# Fitting a nanobody to a charged helical surface

A surface rich in lysine and arginine poses an awkward chemical problem. These side chains end in positive charges that are comfortable in water, yet their stems are hydrocarbon, and a binder must accommodate both. The site considered here is such a surface, a mostly helical patch on an archaeal protein of the carboxymuconolactone decarboxylase family.

The target sequence is: MGELYDKEYKEGTKKFLDETKEAAEAYKQYQKALSDTSPFDKKTNELIMVAVSAALQCDYCIETHSKRAKLAGATDKEIAFAVHLAASVKHGATVSYGVKAL

The starting nanobody is: QVQLVESGGGLVQAGDSLRLACAASGITSNLRNMGWFRQAPGKEREYIARIDILDDETYYADSVKGRYTISRDNAKNTAYLQMNSLKPEDTANYYCAAASDYGGGDEEEDYEYWGQGTQVTVSS

In silico complex, binder last:
């Protein structure tokens, strides 16, 4: 296994973009619009993305957004707290669903 | 929108070193790769080097490997190209390029944003 951003992953991403150029371009424009119009500063945006990444358990997403959060000045405490907020939502979802087992 | 501005070009003698800078401004949060291309008179634009902003991995064209080093300064949103042991064959207009999360590579079409270029002239 390599690092999360290993050469195999990067080559696969490029192939995905090449095979789906129209969809990939539309998605890039969507992402650009989010960045252009976000009411949050860069650090807050990335901390929210860290929380979502943790809740979804997306390895690539959490690596990417934790790095961007740190580059924007986020501390380890801020990142850990974002993860705790995601965990709180997952706890509520699990309990709410789990009562059906009773 | 991302804007790229190159600087540091000029006239040097063979064997000299030169450092180019590419400052990125605007909405840079989605950038993944920053790279350099060059175009000599009458030739197609040629890939030189790129750096992946998230993991700092660097990649080089064979023509410049060992002589050029790409680096970056996150605090300034700036990529640098250190060019050593310059040859007259390195004479070209040097362009900075940038790509978002799913872009970037060694082809022109992989890059979404381009600078205006900075001229490097290496005399014998």
């Amino acid at each position: 296994m390599g690092e999360l951003y290993d050469k195999e992953y990067k080559e696969g991403t490029k192939k995905f973009l090449d095979e789906t150029k129209e969809a990939a371009e539309a998605y890039k424009q969507y992402q650009k619009a989010l960045s252009d119009t976000s009411p949050f500063d860069k650090k807050t945006n990335e901390l929210i993305m860290v929380a979502v990444s943790a809740a979804l358990q997306c390895d690539y997403c959490i690596e990417t957004h934790s790095k961007r959060a740190k580059l924007a000045g986020a501390t380890d405490k801020e990142i850990a707290f974002a993860v705790h907020l995601a965990a709180s939502v997952k706890h509520g979802a699990t309990v709410s669903y789990g009562v059906k087992a009773l | 929108q991302v804007q790229l501005v190159e600087s540091g070009g000029g006239l040097v003698q063979a064997g000299d070193s030169l450092r180019l800078a590419c400052a990125a401004s605007g909405i840079t949060s989605n950038l993944r790769n920053m790279g350099w291309f060059r175009q000599a008179p009458g030739k197609e634009r040629e890939y030189i080097a790129r750096i992946d902003i998230l993991d700092d991995e660097t990649y080089y064209a064979d023509s410049v490997k060992g002589r050029y080093t790409i680096s970056r300064d996150n605090a300034k949103n700036t990529a640098y190209l250190q060019m050593n042991s310059l040859k007259p064959e390195d004479t070209a207009n040097y362009y900075c390029a940038a790509a978002s999360d799913y872009g970037g590579g060694d082809e022109e079409e992989d890059y979404e944003y381009w600078g205006q270029g900075t001229q490097v002239t290496v005399s014998s």

All structures and outcomes below are computed predictions, and real binding may differ. Residues are numbered sequentially along each chain, without an antibody numbering scheme. Every replacement is in the nanobody, usually in one of its binding loops (CDR1, CDR2 and CDR3). Each variant is built on and compared with the parent, the leading design at that point.

## 1. S100F

S100F, in CDR3, performs on a par with the starting design in silico. Phenylalanine exchanges a small hydroxyl for a large aromatic ring, but neither molecule is placed reliably on the target, so no contacts can be assigned. The starting design remains the parent.

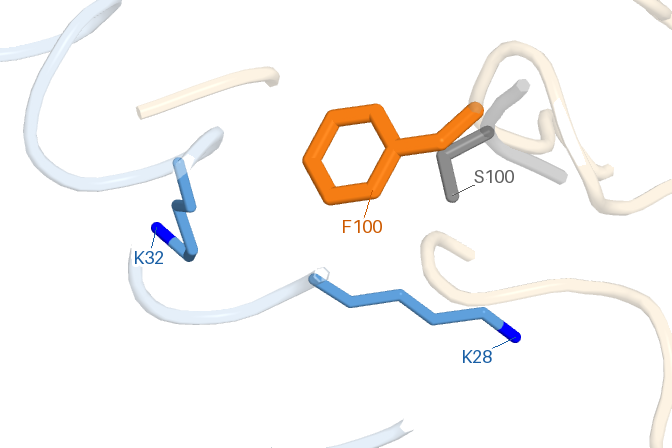
S100F is shown near target K28 and K32, with the old side chain in gray, the new one in orange and target residues in blue. Here and below, any dashes link polar atoms that lie close in one sampled model; the text goes by what most predictions agree on, which may be fewer bonds.

## 2. L54Y + S100A

The pair L54Y + S100A underperforms the parent in silico. It adds a phenolic ring to CDR2 and removes a hydroxyl from CDR3. The binding geometry stays uncertain, and neither replacement can be blamed individually.

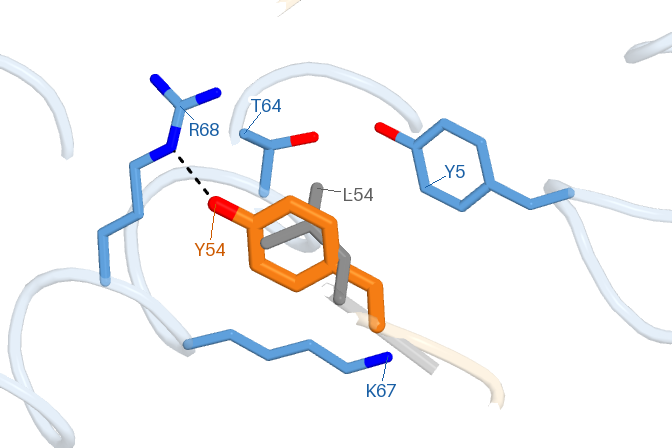
L54Y is shown with target Y5, T64, K67 and R68.

## 3. L31H

With L31H in CDR1, the nanobody underperforms in silico. Histidine puts a polar ring where a hydrophobic branch stood. Leucine is kept, although there are no dependable contacts to explain the preference.

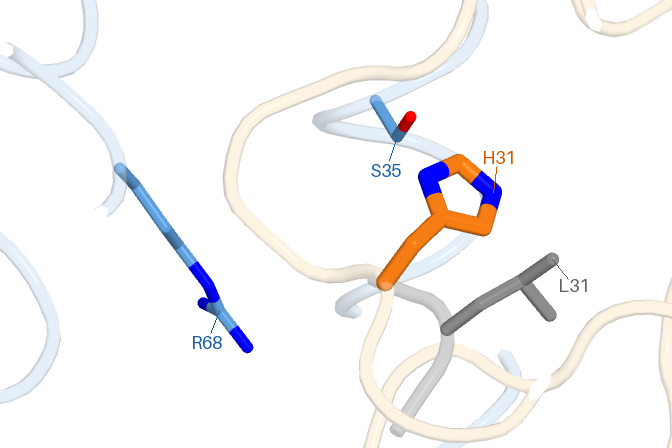
L31H is shown with target S35 and R68.

## 4. Y59F + D101S

Combining Y59F in CDR2 with D101S in CDR3 gives a variant that underperforms in silico. It loses a hydroxyl on one loop and a negative charge on the other. Either might be useful against a basic surface, but without a settled orientation this is conjecture.

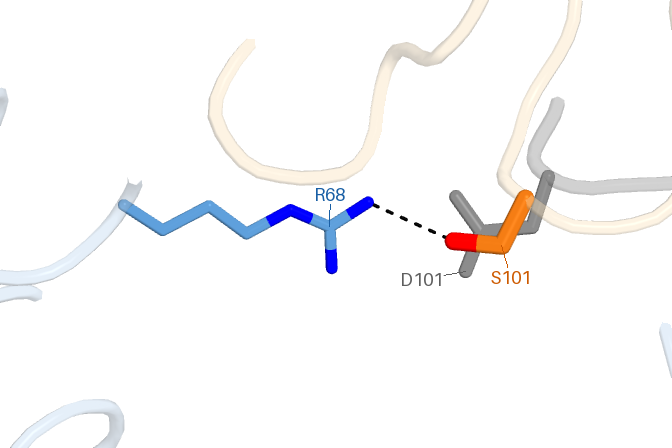
D101S is shown with target R68.

## 5. S100I

S100I roughly matches the parent in silico and is not carried forward. A branched aliphatic side chain does no more than phenylalanine to settle the complex, which suggests that hydrophobic bulk at this CDR3 position is not enough.

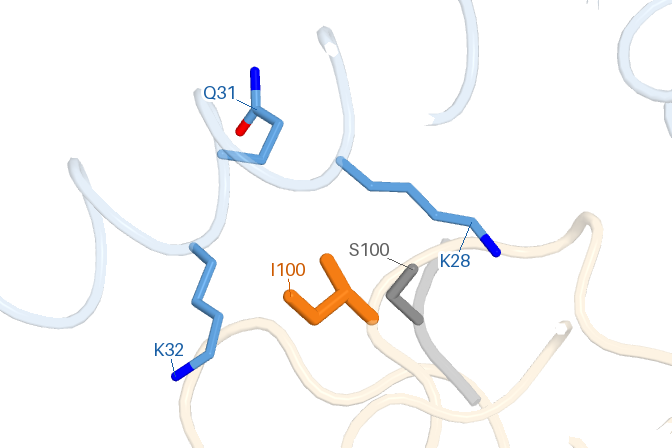
S100I is shown with target K28, Q31 and K32.

## 6. Y102V

Y102V leaves performance in silico essentially unchanged, and tyrosine stays. Valine strips a ring and a hydroxyl from CDR3. Because both complexes are poorly defined, the tie says little about what tyrosine could contribute to a formed interface.

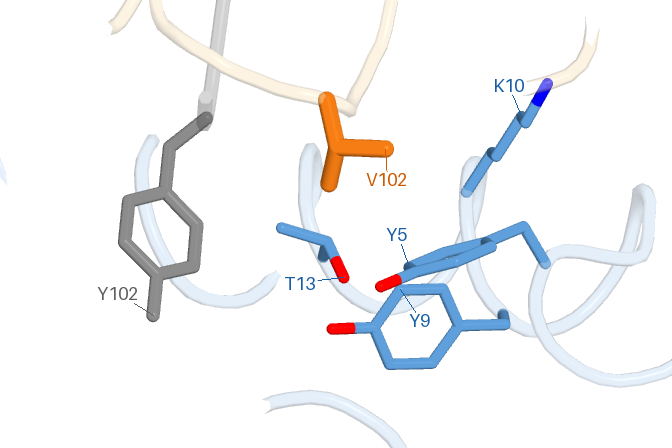
Y102V is shown with target Y5, Y9, K10 and T13, with the old binder superimposed on the new pose.

## 7. N30V + L31K

The adjacent CDR1 replacements N30V + L31K underperform in silico. Position 30 turns from polar to hydrophobic while position 31 becomes positively charged. No reliable arrangement emerges, and the two effects cannot be separated.

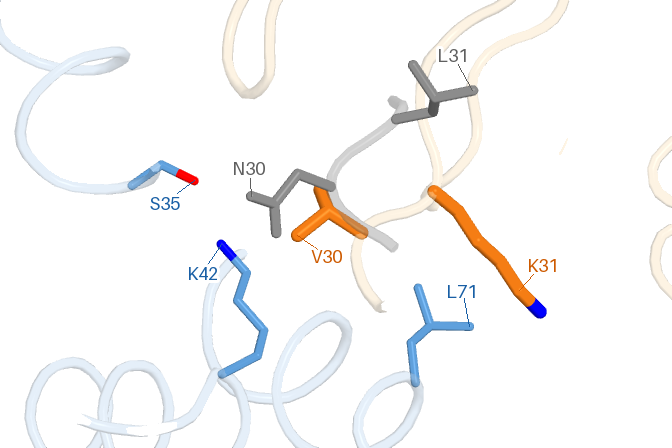
N30V + L31K is shown with target S35, K42 and L71, with the old binder superimposed on the new pose.

## 8. I27N + L54W

In silico, I27N + L54W underperforms the parent. CDR1 trades a hydrophobic side chain for an amide, and CDR2 gains a bulky indole. Both variants with an aromatic residue at position 54 have fared worse, but each carries a second replacement and lacks trustworthy contacts.

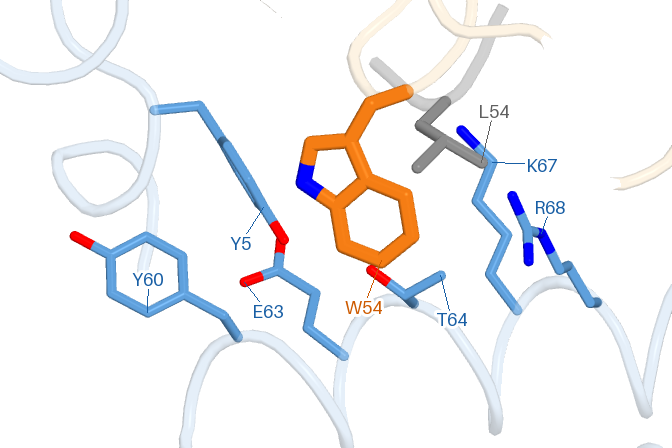
L54W is shown with target Y5, Y60, E63, T64, K67 and R68.

## 9. D55L + Y102M

A variant carrying D55L + Y102M underperforms in silico. It removes a carboxylate from CDR2 and exchanges a CDR3 ring for a flexible thioether. Valine at position 102 was tolerated, which casts some suspicion on D55L, but methionine is a different side chain and the docking remains unresolved.

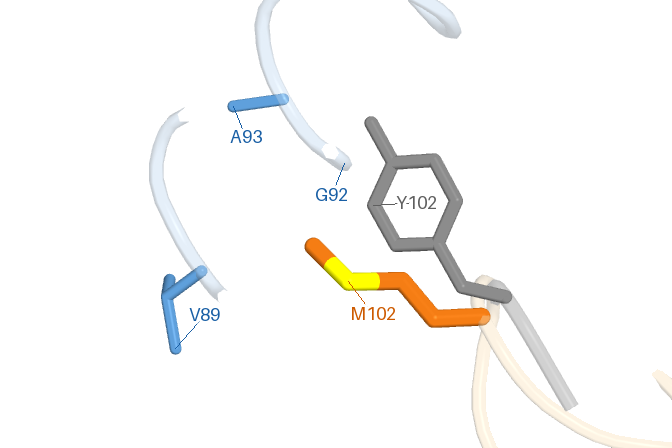
Y102M is shown with target V89, G92 and A93, with the old binder superimposed on the new pose.

## 10. D52Q + E112D

D52Q + E112D also underperforms in silico. The first replacement neutralizes an acid in CDR2, and the second shortens one in CDR3 while keeping its charge. The model offers no credible interface from which to read the cause.

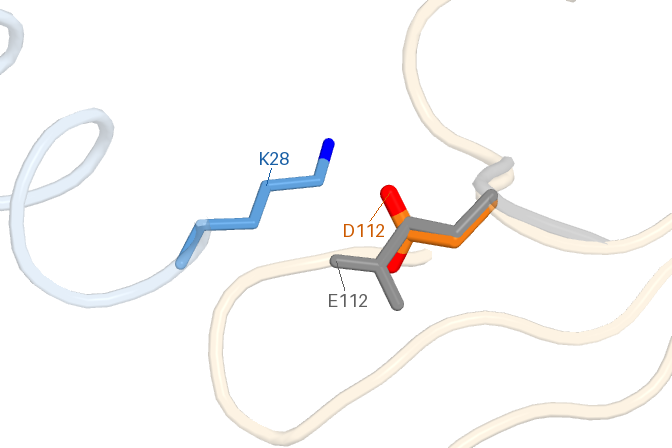
E112D is shown with target K28, with the old binder superimposed on the new pose.

## 11. D110N

Introducing D110N into CDR3 makes the nanobody underperform in silico. Asparagine keeps nearly the shape of aspartate but lacks its charge. The carboxylate therefore seems useful, though no partner can be identified in such an uncertain complex.

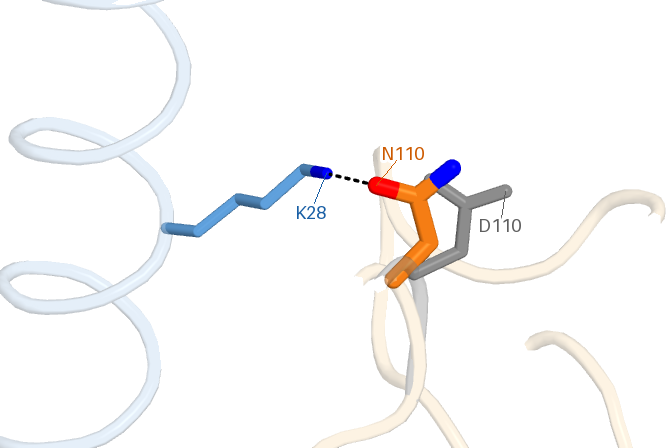
D110N is shown with target K28, with the old binder superimposed on the new pose.

## 12. S29R + E112W

S29R + E112W outperforms the starting design in silico and becomes the parent. Where the original residues had no assignable partners, a defined interface now appears. In CDR1, R29 hydrogen-bonds to target Q31 and S35 and rests against the serine. In CDR3, W112 lies against target K28, Q31 and K32.

Arginine has the reach and the donor groups to engage neutral polar residues, while a broad indole can cover the hydrocarbon stems of lysine and glutamine. The two loops may thus steady each other on the same stretch of helix, although neither replacement is tested alone.

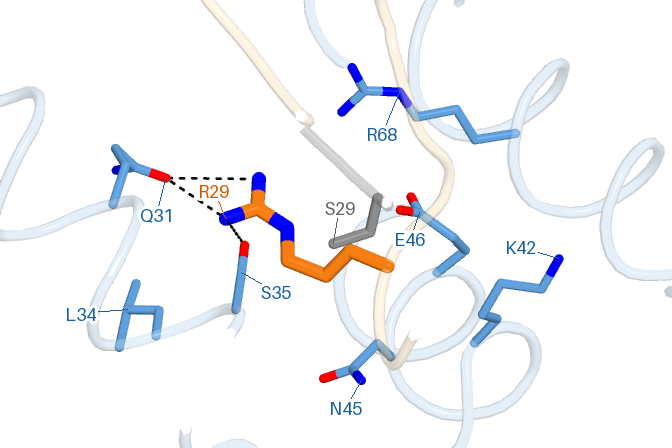
S29R is shown with target Q31, L34, S35, K42, N45, E46 and R68.

## 13. A99Q

A99Q, in CDR3, underperforms the new parent in silico. Alanine makes no persistent contact with the target, yet with glutamine the nanobody no longer docks convincingly. Lost contacts at this position cannot explain the result, but the longer side chain may disturb the loop's shape. Alanine is retained.

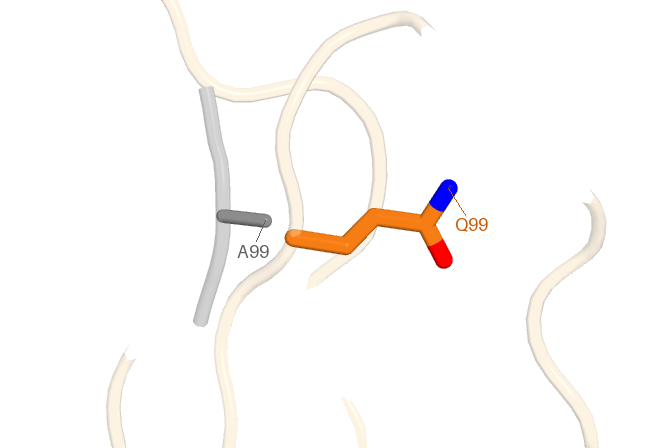
A99Q is shown with no target residue close enough to be drawn.

## 14. N30I

With N30I in CDR1, the nanobody outperforms its parent in silico, and the replacement is kept. Asparagine touches target R68 and hydrogen-bonds to its backbone. Isoleucine still touches R68, now hydrogen-bonding through its own backbone, and also reaches target L71 and A72.

Those two side chains and the arginine stem form a small nonpolar patch, and covering it plausibly explains the gain. The earlier valine is no clean counterexample, since it came with L31K on a parent that lacked a defined interface.

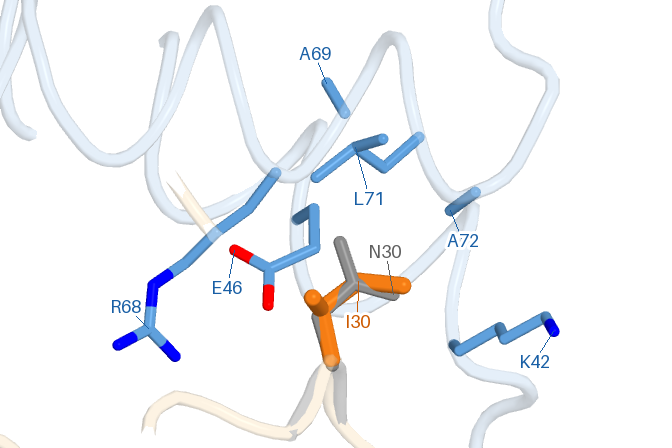
N30I is shown with target K42, E46, R68, A69, L71 and A72.

## 15. I30Y + R32K

The CDR1 pair I30Y + R32K underperforms in silico by a wide margin and is discarded. In the parent, I30 covers target R68, L71 and A72, while the nanobody's R32 sits close to the like charges of target K10 and R68. The variant loses this well-defined placement.

Tyrosine may be too large for the patch that isoleucine fits, and lysine keeps the positive charge at position 32. Their shares of the loss are unknown.

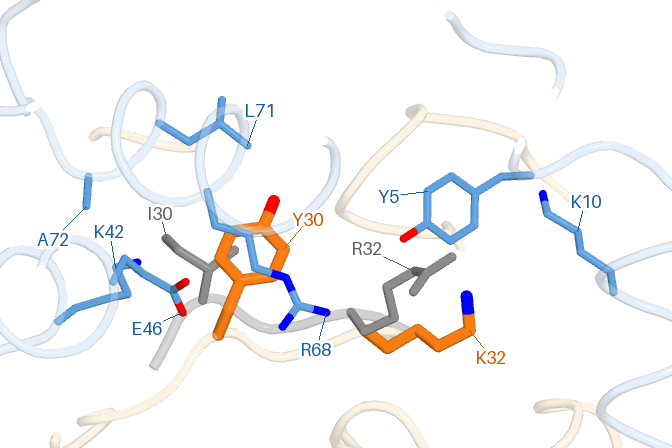
I30Y + R32K is shown with target Y5, K10, K42, E46, R68, L71 and A72.

## 16. R32D + E107K

R32D + E107K greatly outperforms the parent in silico and is adopted. In CDR1, the positive charge near target K10 and R68 gives way to D32, which forms a salt bridge with R68. Position 107, in CDR3, has no lasting target contact before or after.

The interface also shifts elsewhere. The nanobody's D52 gains a hydrogen bond to target Y5, and both D52 and L54 settle against that residue. The salt bridge from nanobody E57 to target K10 disappears, as does the hydrogen bond from the backbone of nanobody S100 to R68.

Turning repulsion into attraction at position 32 is the likeliest explanation, and it is consistent with the poor showing of the lysine variant. An indirect contribution from E107K cannot be excluded.

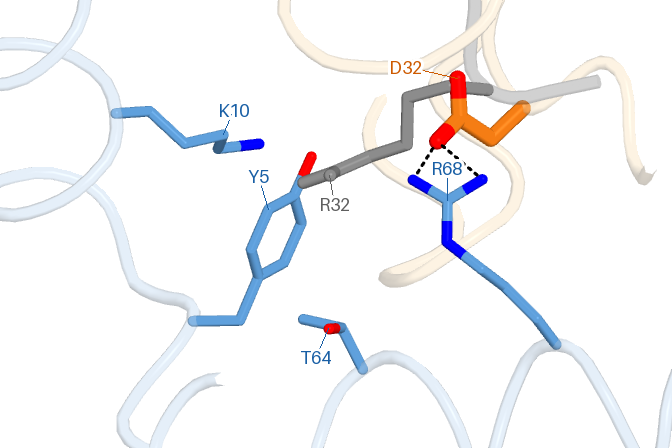
R32D is shown with target Y5, K10, T64 and R68.

## The resulting design

The best design carries S29R + N30I + R32D + E107K + E112W. It far outperforms the starting nanobody in silico, although its predicted interface is only moderately confident.

Its sequence is: QVQLVESGGGLVQAGDSLRLACAASGITRILDNMGWFRQAPGKEREYIARIDILDDETYYADSVKGRYTISRDNAKNTAYLQMNSLKPEDTANYYCAAASDYGGGDKEEDYWYWGQGTQVTVSS

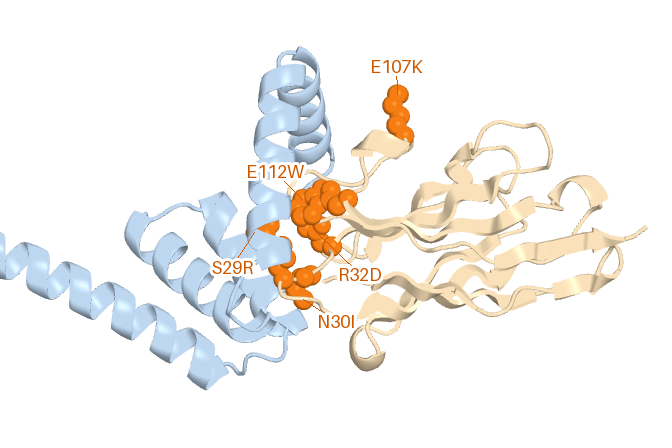
The final complex is shown with the target in pale blue, the binder in pale orange and the side chains that differ from the start as orange spheres.

## What this target asks of a binder

The predictions favor acids facing the target's positive charges. Nanobody D32 and D101 pair with target R68, D52 and D55 with target K10, and D110 with target K14. In hindsight, this may explain why variants removing the charge at 52, 55, 101 or 110 fared worse, although only D110N was tested alone.

They also favor fitted hydrophobic contacts. A branched aliphatic residue at position 30 suits target R68, L71 and A72, and a broad aromatic at 112 suits target K28, Q31 and K32. Nanobody L54 meets target Y5, K67 and R68, while Y102 meets target T13, L17 and Y27.

Hydrogen bonds complete the modelled interface, led by a long donor at position 29 reaching target Q31. Nanobody T28, Y59, S100 and Y113 bond to target S35, K10, R68 and D36, respectively, and framework residues N74 and N77 reach the backbone of target L71 and target K42.

The predictions argue against a positive charge at position 32, glutamine in place of the small A99 and histidine in place of L31. More tentatively, since these replacements came in pairs, they disfavor large aromatic rings at positions 30 and 54.